Student: The target is the immunity protein Imm1 from Thermoactinomyces, with this sequence: MKNYELSIQNKSKVISNPTWEKVYEVLESLDGKKVSQASLKIEDVGFMTVAGGEFIEEKGQRVYIVEFFDENGDFNTLLNPNGDPDEYFFLATGQIATDIADIHLGGFQEVVHAMKYFYQTRELSNDLDWE

The starting nanobody, numbered sequentially along its chain, is: QVQLVESGGGSVQAGGSLRLSCAASGSISSLGILGWFRQAPGKEREGVAALNTARGKAYYADSVKGRFTVSLDNAKNTVYLQMNSLKPEDTALYYCAAKDRWPYVIMNIEILKYWGQGTQVTVSA

Modelled complex:
């Protein structure tokens, strides 16, 4: 009964009540260049935004930020427990490229886990670290 | 809570300059990021510049880099956007916006909690 809304690149494209397969396809398309942000909103819960997707040679993978915002304006940010708090990467995240701390950069597996769990349960996965 | 009020908009010929002000009612040091956004007719609102107050670092969209400068005056609780070498493409309604002190990582319009009402900038060819 709750409505889901998937928005891409700051609502330049909006998909109502997407399937999980559609959400996954959009997450996979994030490249940190043409498309660097997607957000899943769940009615009466809040929204989870995934940003980035640029390949970083130093890390050997694409990197992403995941943030959740509830309806009260409180938020949680996915942590990389192996991240260096003093290391930063300059990344596009939908609007303005900014310096992003390594402790906030996850891989695609973490992104998919976080978003799939949120899609299915409307909650944040306790298998991941959030601040 | 923070209230933001923009001023300094107006009309100018291409190549000219304007300085926008964003006066805050609360302490700017309690904000994590304060930024400038703009919306041209028929276009989506886009980020122009941002200031990370925790790191003291400014960031700019590629389209304005080298022409626009963000600065902060803590004593006046005001953030400025100095706009030089203006082009007709810079014509837009300009907003300042901010987050709560705890820094969000993503610069996203949907998460900015405090918004001004906007000030119009018009650049004639």
């Amino acid at each position: 009964m709750k409505n889901y809304e998937l928005s891409i690149q700051n609502k330049s494209k909006v998909i109502s009540n997407p399937t999980w397969e559609k959400v996954y396809e959009v997450l996979e398309s994030l490249d940190g260049k043409k498309v660097s942000q997607a957000s899943l909103k769940i009615e009466d819960v809040g929204f989870m935004t995934v940003a980035g997707g640029e390949f970083i040679e130093e890390k050997g993978q694409r990197v992403y930020i995941v943030e959740f915002f509830d309806e009260n304006g409180d938020f949680n940010t996915l942590l990389n427990p192996n991240g260096d708090p003093d290391e930063y990467f300059f990344l596009a995240t939908g609007q303005i490229a900014t310096d992003i701390a390594d402790i906030h950069l996850g891989g695609f597996q973490e992104v998919v886990h976080a978003m799939k769990y949120f899609y299915q349960t409307r909650e944040l996965s306790n298998d991941l670290d959030w601040e | 809570q923070v209230q933001l009020v923009e001023s300094g908009g107006g009309s100018v010929q291409a190549g000219g300059s304007l300085r926008l002000s964003c006066a805050a009612s609360g302490s700017i040091s309690s904000l994590g990021i304060l930024g400038w956004f703009r919306q041209a007719p028929g276009k989506e609102r886009e980020g122009v510049a941002a200031l990370n107050t925790a790191r003291g670092k400014a960031y700019y969209a590629d389209s304005v880099k080298g022409r626009f400068t963000v600065s902060l005056d803590n004593a006046k609780n005001t953030v400025y956007l100095q706009m030089n070498s203006l082009k007709p493409e810079d014509t837009a309604l300009y907003y300042c916006a901010a987050k709560d002190r705890w820094p969000y990582v993503i610069m996203n319009i949907e998460i900015l909690k405090y918004w001004g009402q906007g000030t119009q900038v018009t650049v004639s060819a």

All structures and binding effects here are predicted by computation, not measured in a laboratory.

Y59H in the nanobody's CDR2: keep or toss, binding-wise?

Tutor: Toss; predicted binding worsens sharply. Y59 lies against the target's F90, T98 and D99 and hydrogen-bonds to D99. With histidine, the binder has no reliable placement, perhaps because the smaller ring cannot supply both the surface and the reach. The starting design remains the template.

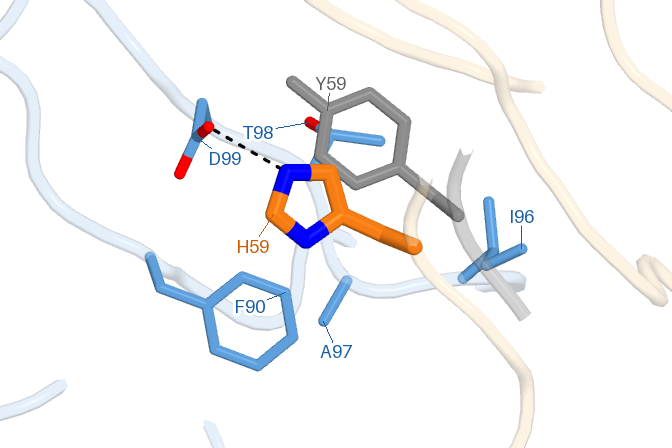
Y59H near target F90, T98 and D99, with the old side chain gray, the new one orange and target residues blue. These views use one predicted model apiece and draw its polar contacts as dashes; the text follows the consensus of the predictions, so the two can differ.

Student: Does V105F, in CDR3, do anything to binding at all?

Tutor: Yes, it is predicted to weaken it greatly. V105 touches the target's I65, I100 and H104, and its backbone hydrogen-bonds to E67. The variant cannot be placed with confidence, so I can only infer that phenylalanine is too bulky here. Valine stays.

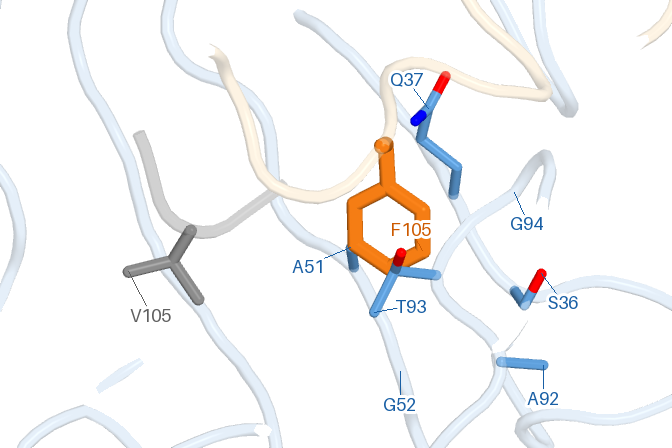
V105F laid onto the earlier design's pose, near target Q37, A51 and T93.

Student: Would N108L hurt how this binder sticks to the target?

Tutor: No, it should help, actually. In CDR3, N108 hydrogen-bonds to the target's Q37, whereas leucine simply rests against it. Nearby, the binder's Y104 trades target F75 for E67, T77 and H104, while V105 loses I100 and H104. The benefit may come from this resettling of the loop as much as from the nonpolar contact. N108L enters the template.

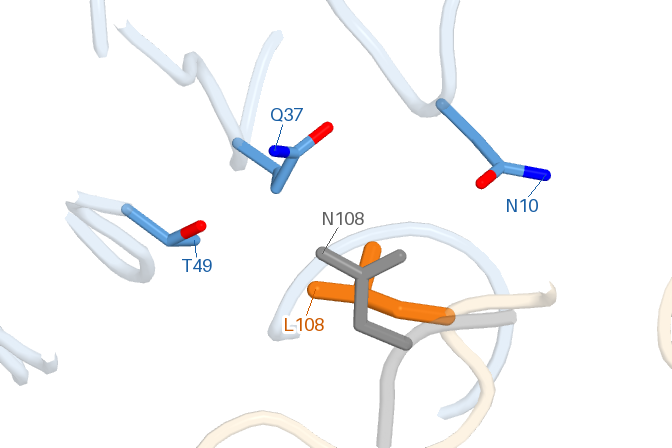
N108L beside target N10, Q37 and T49.

Student: Keep or toss P103S, also in CDR3?

Tutor: Keep; modelled binding improves. Proline has no lasting contact, but serine hydrogen-bonds to the target's E67 and touches F69 and F75. The binder's Y104 shifts again, losing contacts with target E67 and T77 but reaching I100 and making a backbone hydrogen bond to T93. A small hydroxyl suits a carboxylate partner, and removing proline may also free the backbone.

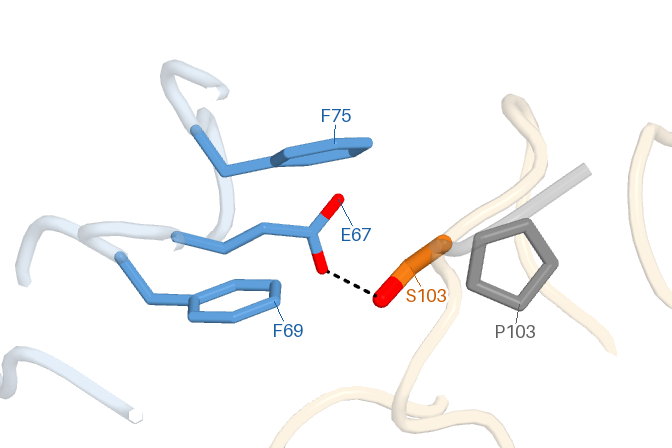
P103S with target E67, F69 and F75.

Student: Do R101Y and M107H together change binding at all?

Tutor: Not really, the pair is predicted to be neutral. At CDR3 position 101, tyrosine still touches the target's F75 but lacks arginine's hydrogen bond to its backbone. M107 lies against target Q95 and I96; histidine spreads over N10, Q37, G94 and Q95 and hydrogen-bonds to Q37. The binder's K99 also loses its contacts. Gains and losses may cancel, and neither edit is kept.

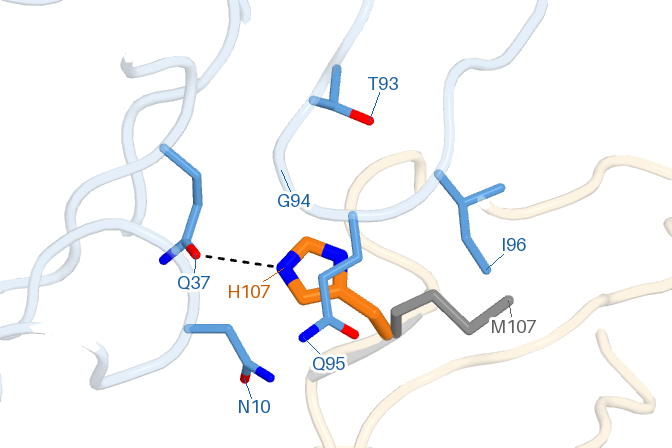
M107H among target N10, Q37, G94, Q95 and I96.

Student: Would V105I with L108F hurt binding?

Tutor: No, likely no real effect. In the current template, V105 touches the target's T49 and F69, and isoleucine does the same. Position 108 exchanges leucine's contact with target N10 for phenylalanine's with F47. So 105 seems to tolerate one extra carbon, and 108 another hydrophobic shape, but the template stays as it is.

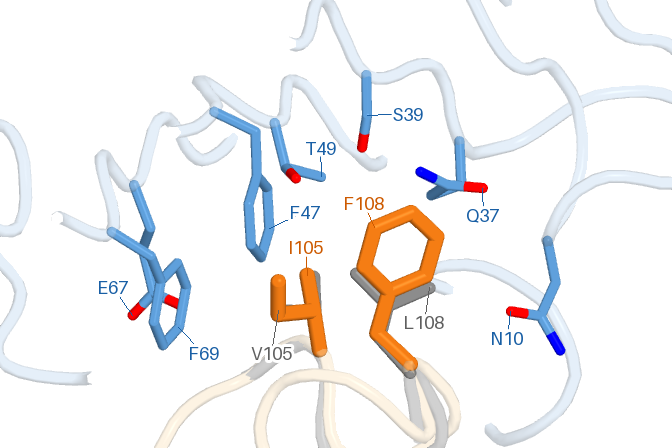
V105I and L108F near target N10, F47, T49 and F69.

Student: Y59F: keep or toss?

Tutor: Toss; predicted binding falls a long way. Phenylalanine preserves the contacts with target F90, I96, T98 and D99, but cannot hydrogen-bond to D99. Since the side chains differ only by a hydroxyl, that bond looks central to this part of the interface.

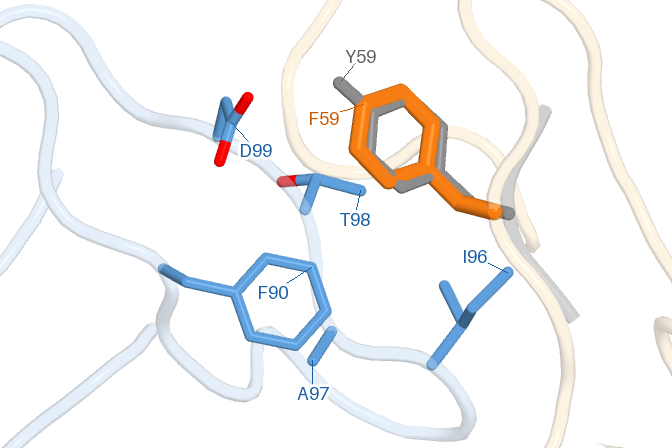
Y59F against target F90, I96, T98 and D99.

Student: Does K99R in the binder's CDR3 do anything to binding?

Tutor: Yes, it is expected to strengthen it. Both side chains hydrogen-bond to the backbone of target G73 and touch F75. Elsewhere, the binder's K113 gains a salt bridge to target D74, while its G47 loses a backbone bond to Q95 and its S103 leaves F69. Arginine's flat, charged tip may sit better against an aromatic ring, though the contacts alone don't settle it. K99R joins the template.

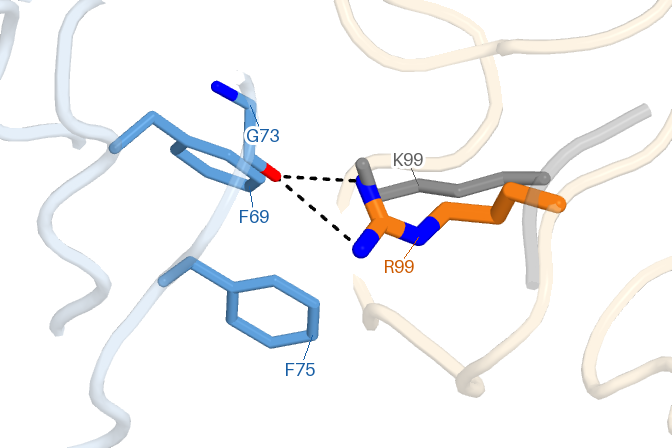
K99R beside target F69, G73 and F75.

Student: Would R55K and Y59W, both in CDR2, hurt?

Tutor: Yes, they're predicted to hurt a great deal. R55 rests on the target's Y88, which lysine only grazes. Tryptophan keeps I96 but loses F90, T98 and D99, hydrogen bond included. Either edit could contribute, though the earlier results at 59 make tryptophan a suspect. Both are dropped.

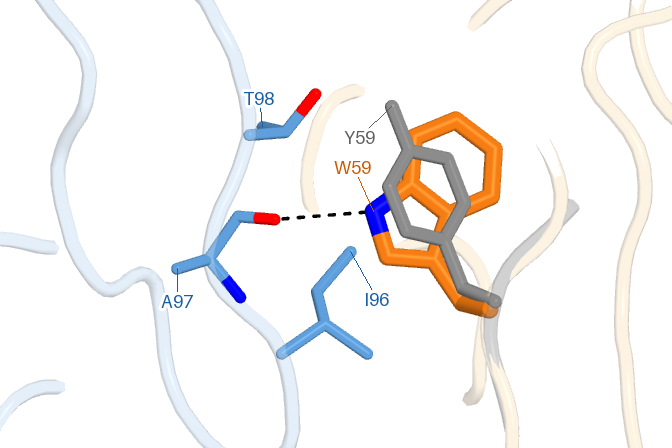
Y59W near target I96, A97 and T98, with the old binder laid onto the new pose.

Student: Is the CDR3 pair M107D and I111V one to keep or toss?

Tutor: Keep; computed binding improves. Methionine here touches only the target's I96. Aspartate retains that contact and adds hydrogen bonds to Q37 and the backbone of Q95, both of which offer NH groups to a carboxylate. Valine touches target F69 just as isoleucine does, and the binder's L108 regains Q37. The new bonds are a plausible cause, but the edits come together, and both go into the template.

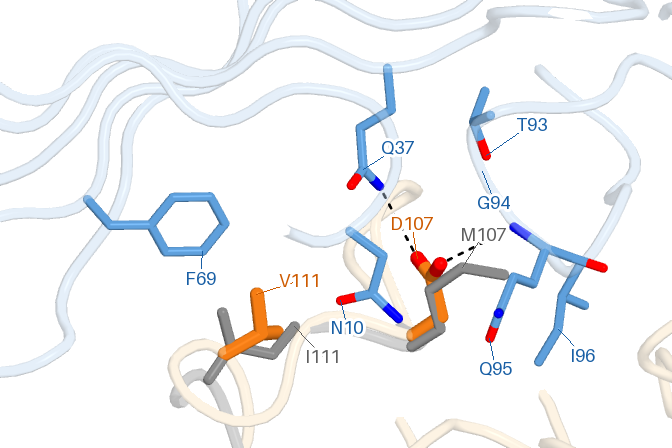
M107D and I111V with target Q37, F69, Q95 and I96.

Student: Does G56D make any difference to binding?

Tutor: Not really, it's neutral in the prediction. Although it sits in CDR2, neither glycine nor aspartate makes a stable contact with the target, so the new charge has no evident partner. Glycine stays.

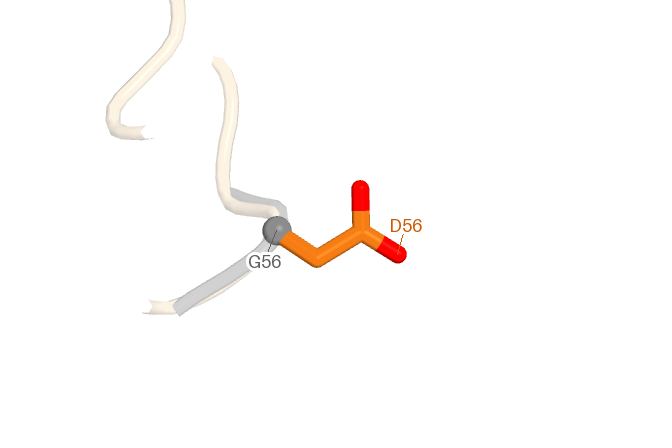
G56D, with no target residue close enough to be drawn.

Student: Would R99T hurt the binder's grip?

Tutor: Yes, it's predicted to hurt. Arginine reaches the target's G73 backbone and F75, while threonine has no persistent contact. Lysine also reaches both, so length and a hydrogen-bond donor at the tip appear to matter. The template keeps R99.

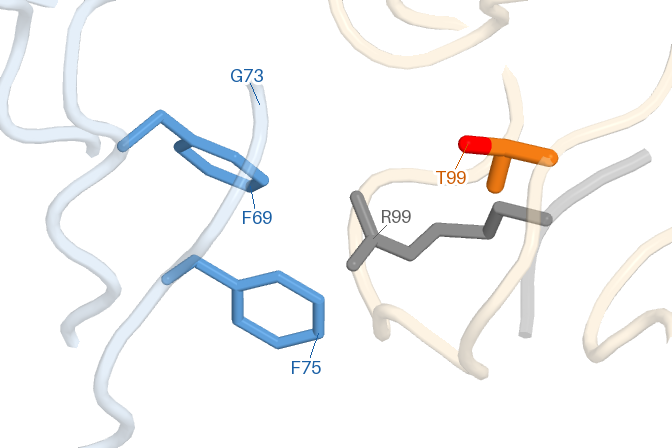
R99T near target F69, G73 and F75.

Student: Y59N with K113R: keep or toss?

Tutor: Toss; modelled binding worsens. Asparagine touches the target's A97 and T98 but loses F90 and the bond to D99. In CDR3, K113 touches target G73 and forms a salt bridge with D74; arginine instead hydrogen-bonds to the N72 backbone. New bonds from the binder's D107 and I109 to target I96 and N10 evidently don't compensate. The loss cannot be assigned to either edit alone.

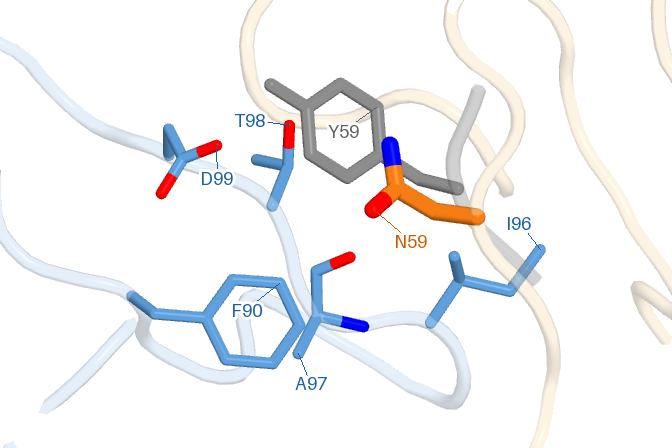
Y59N near target F90, A97, T98 and D99.

Student: Does Y59K affect binding at all?

Tutor: Yes, it is predicted to weaken it severely. In principle lysine could pair with the target's D99, but no trustworthy pose emerges to replace tyrosine's contacts with F90, T98 and D99. The site seems to need a ring and a precisely placed hydroxyl, for which opposite charge is no substitute. Y59 stays.

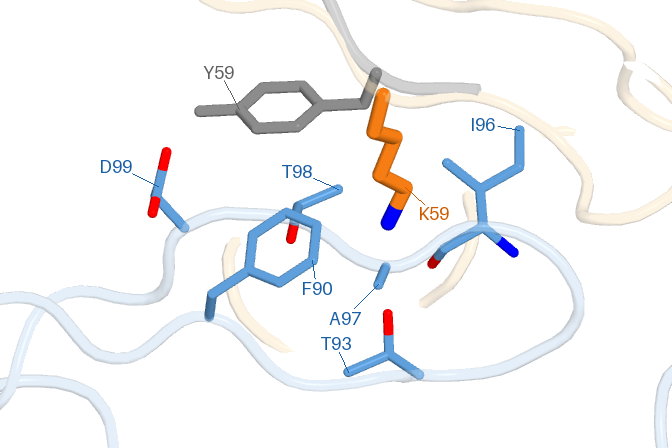
Y59K laid onto the earlier design's pose, near target F90, T98 and D99.

Student: Would I106A and E110A in CDR3 hurt binding?

Tutor: No, probably no real effect. Alanine at 106 gives up the contact with target I96. At 110 it still touches F47 but loses the salt bridge to K11. These interactions appear dispensable, perhaps because water competes well for a surface salt bridge. With no gain, the template is unchanged.

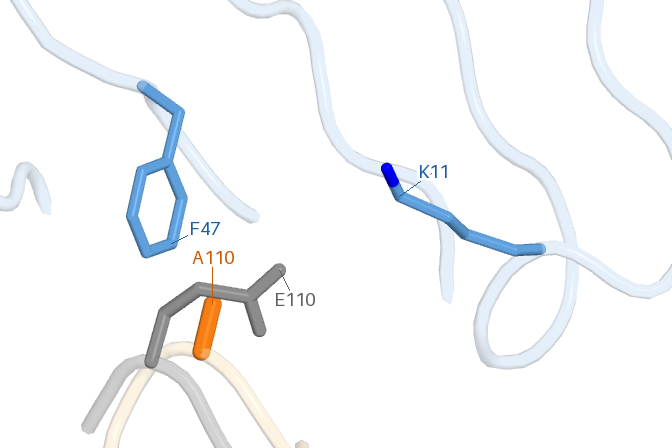
E110A beside target K11 and F47.

Student: Keep or toss D107L?

Tutor: Toss; predicted binding worsens. Leucine still touches the target's I96 but cannot make aspartate's hydrogen bonds to Q37 and the Q95 backbone, and the binder's L108 loses Q37 too. This single edit supports the idea that polar bonds at 107 are worth more than extra hydrophobic surface.

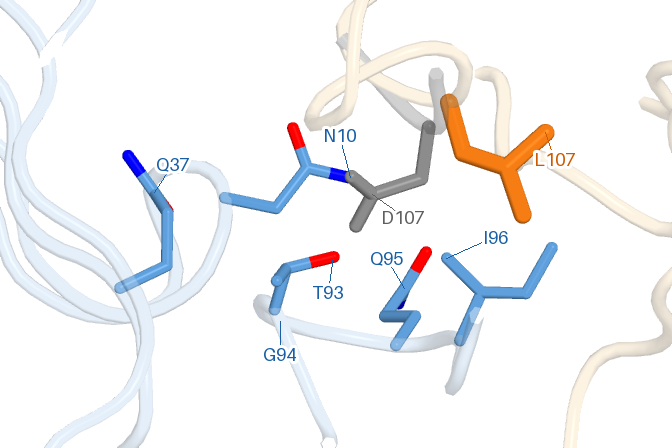
D107L among target Q37, Q95 and I96.

Student: Do G32E and I109P do anything to binding?

Tutor: Yes, together they are expected to strengthen it. Position 32, in CDR1, has no consistent target contact before or after. In CDR3, I109 has none either, and proline only brushes target N10. New contacts appear in the framework, where the binder's E44 meets target K11 and its R45 backbone hydrogen-bonds to N10. Proline may steady the loop, but the contacts don't reveal which edit helps. Both are kept.

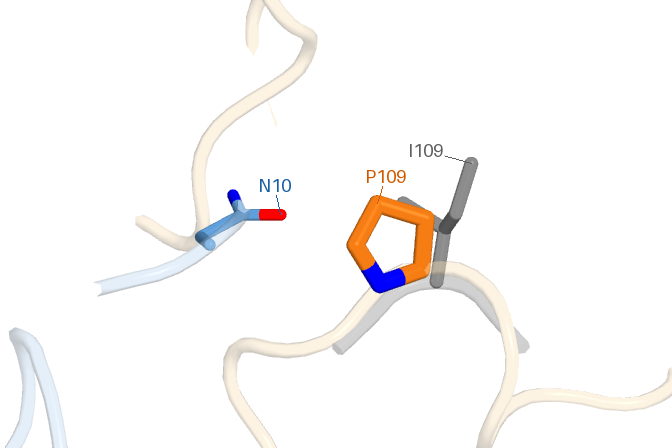
I109P next to target N10.

Student: Which design comes out best overall?

Tutor: That last variant, which carries G32E, K99R, P103S, M107D, N108L, I109P and I111V. It is predicted to bind far better than the starting design, with a confidently modelled interface. Its sequence is: QVQLVESGGGSVQAGGSLRLSCAASGSISSLEILGWFRQAPGKEREGVAALNTARGKAYYADSVKGRFTVSLDNAKNTVYLQMNSLKPEDTALYYCAARDRWSYVIDLPEVLKYWGQGTQVTVSA

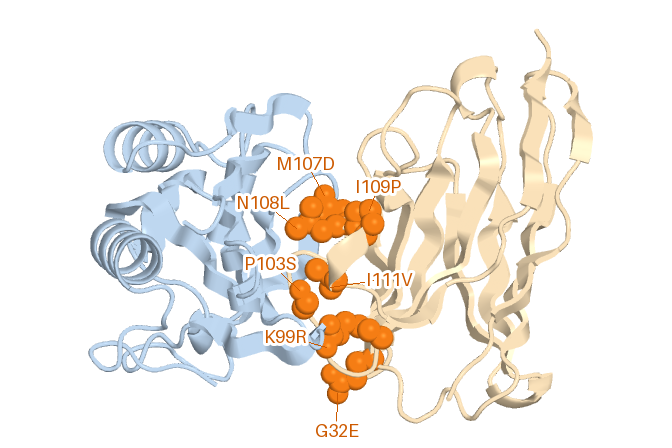
The final complex, with the target pale blue, the binder pale orange and side chains that differ from the start as orange spheres.

Student: So what does this target want from a binder?

Tutor: In CDR2, the predictions favor tyrosine at 59, covering the target's F90 and T98 and hydrogen-bonding to D99. The binder's R55 and K57 add salt bridges to that same aspartate.

In CDR3, they favor arginine at 99 for the target's G73 backbone and F75, serine at 103 for E67, and aspartate at 107 for Q37 and the Q95 backbone. Valine or isoleucine at 105 suits target T49 and F69, and a hydrophobic residue such as leucine works at 108. The binder's Y104 sits centrally against target I65, I100 and H104, though no variant tests it. E32 with P109 is favored as a pair, while binder positions 56, 106 and 110 look forgiving.

The predictions argue against replacing Y59, even with phenylalanine, and against a bulky ring at 105, a short side chain at 99 or a purely hydrophobic one at 107.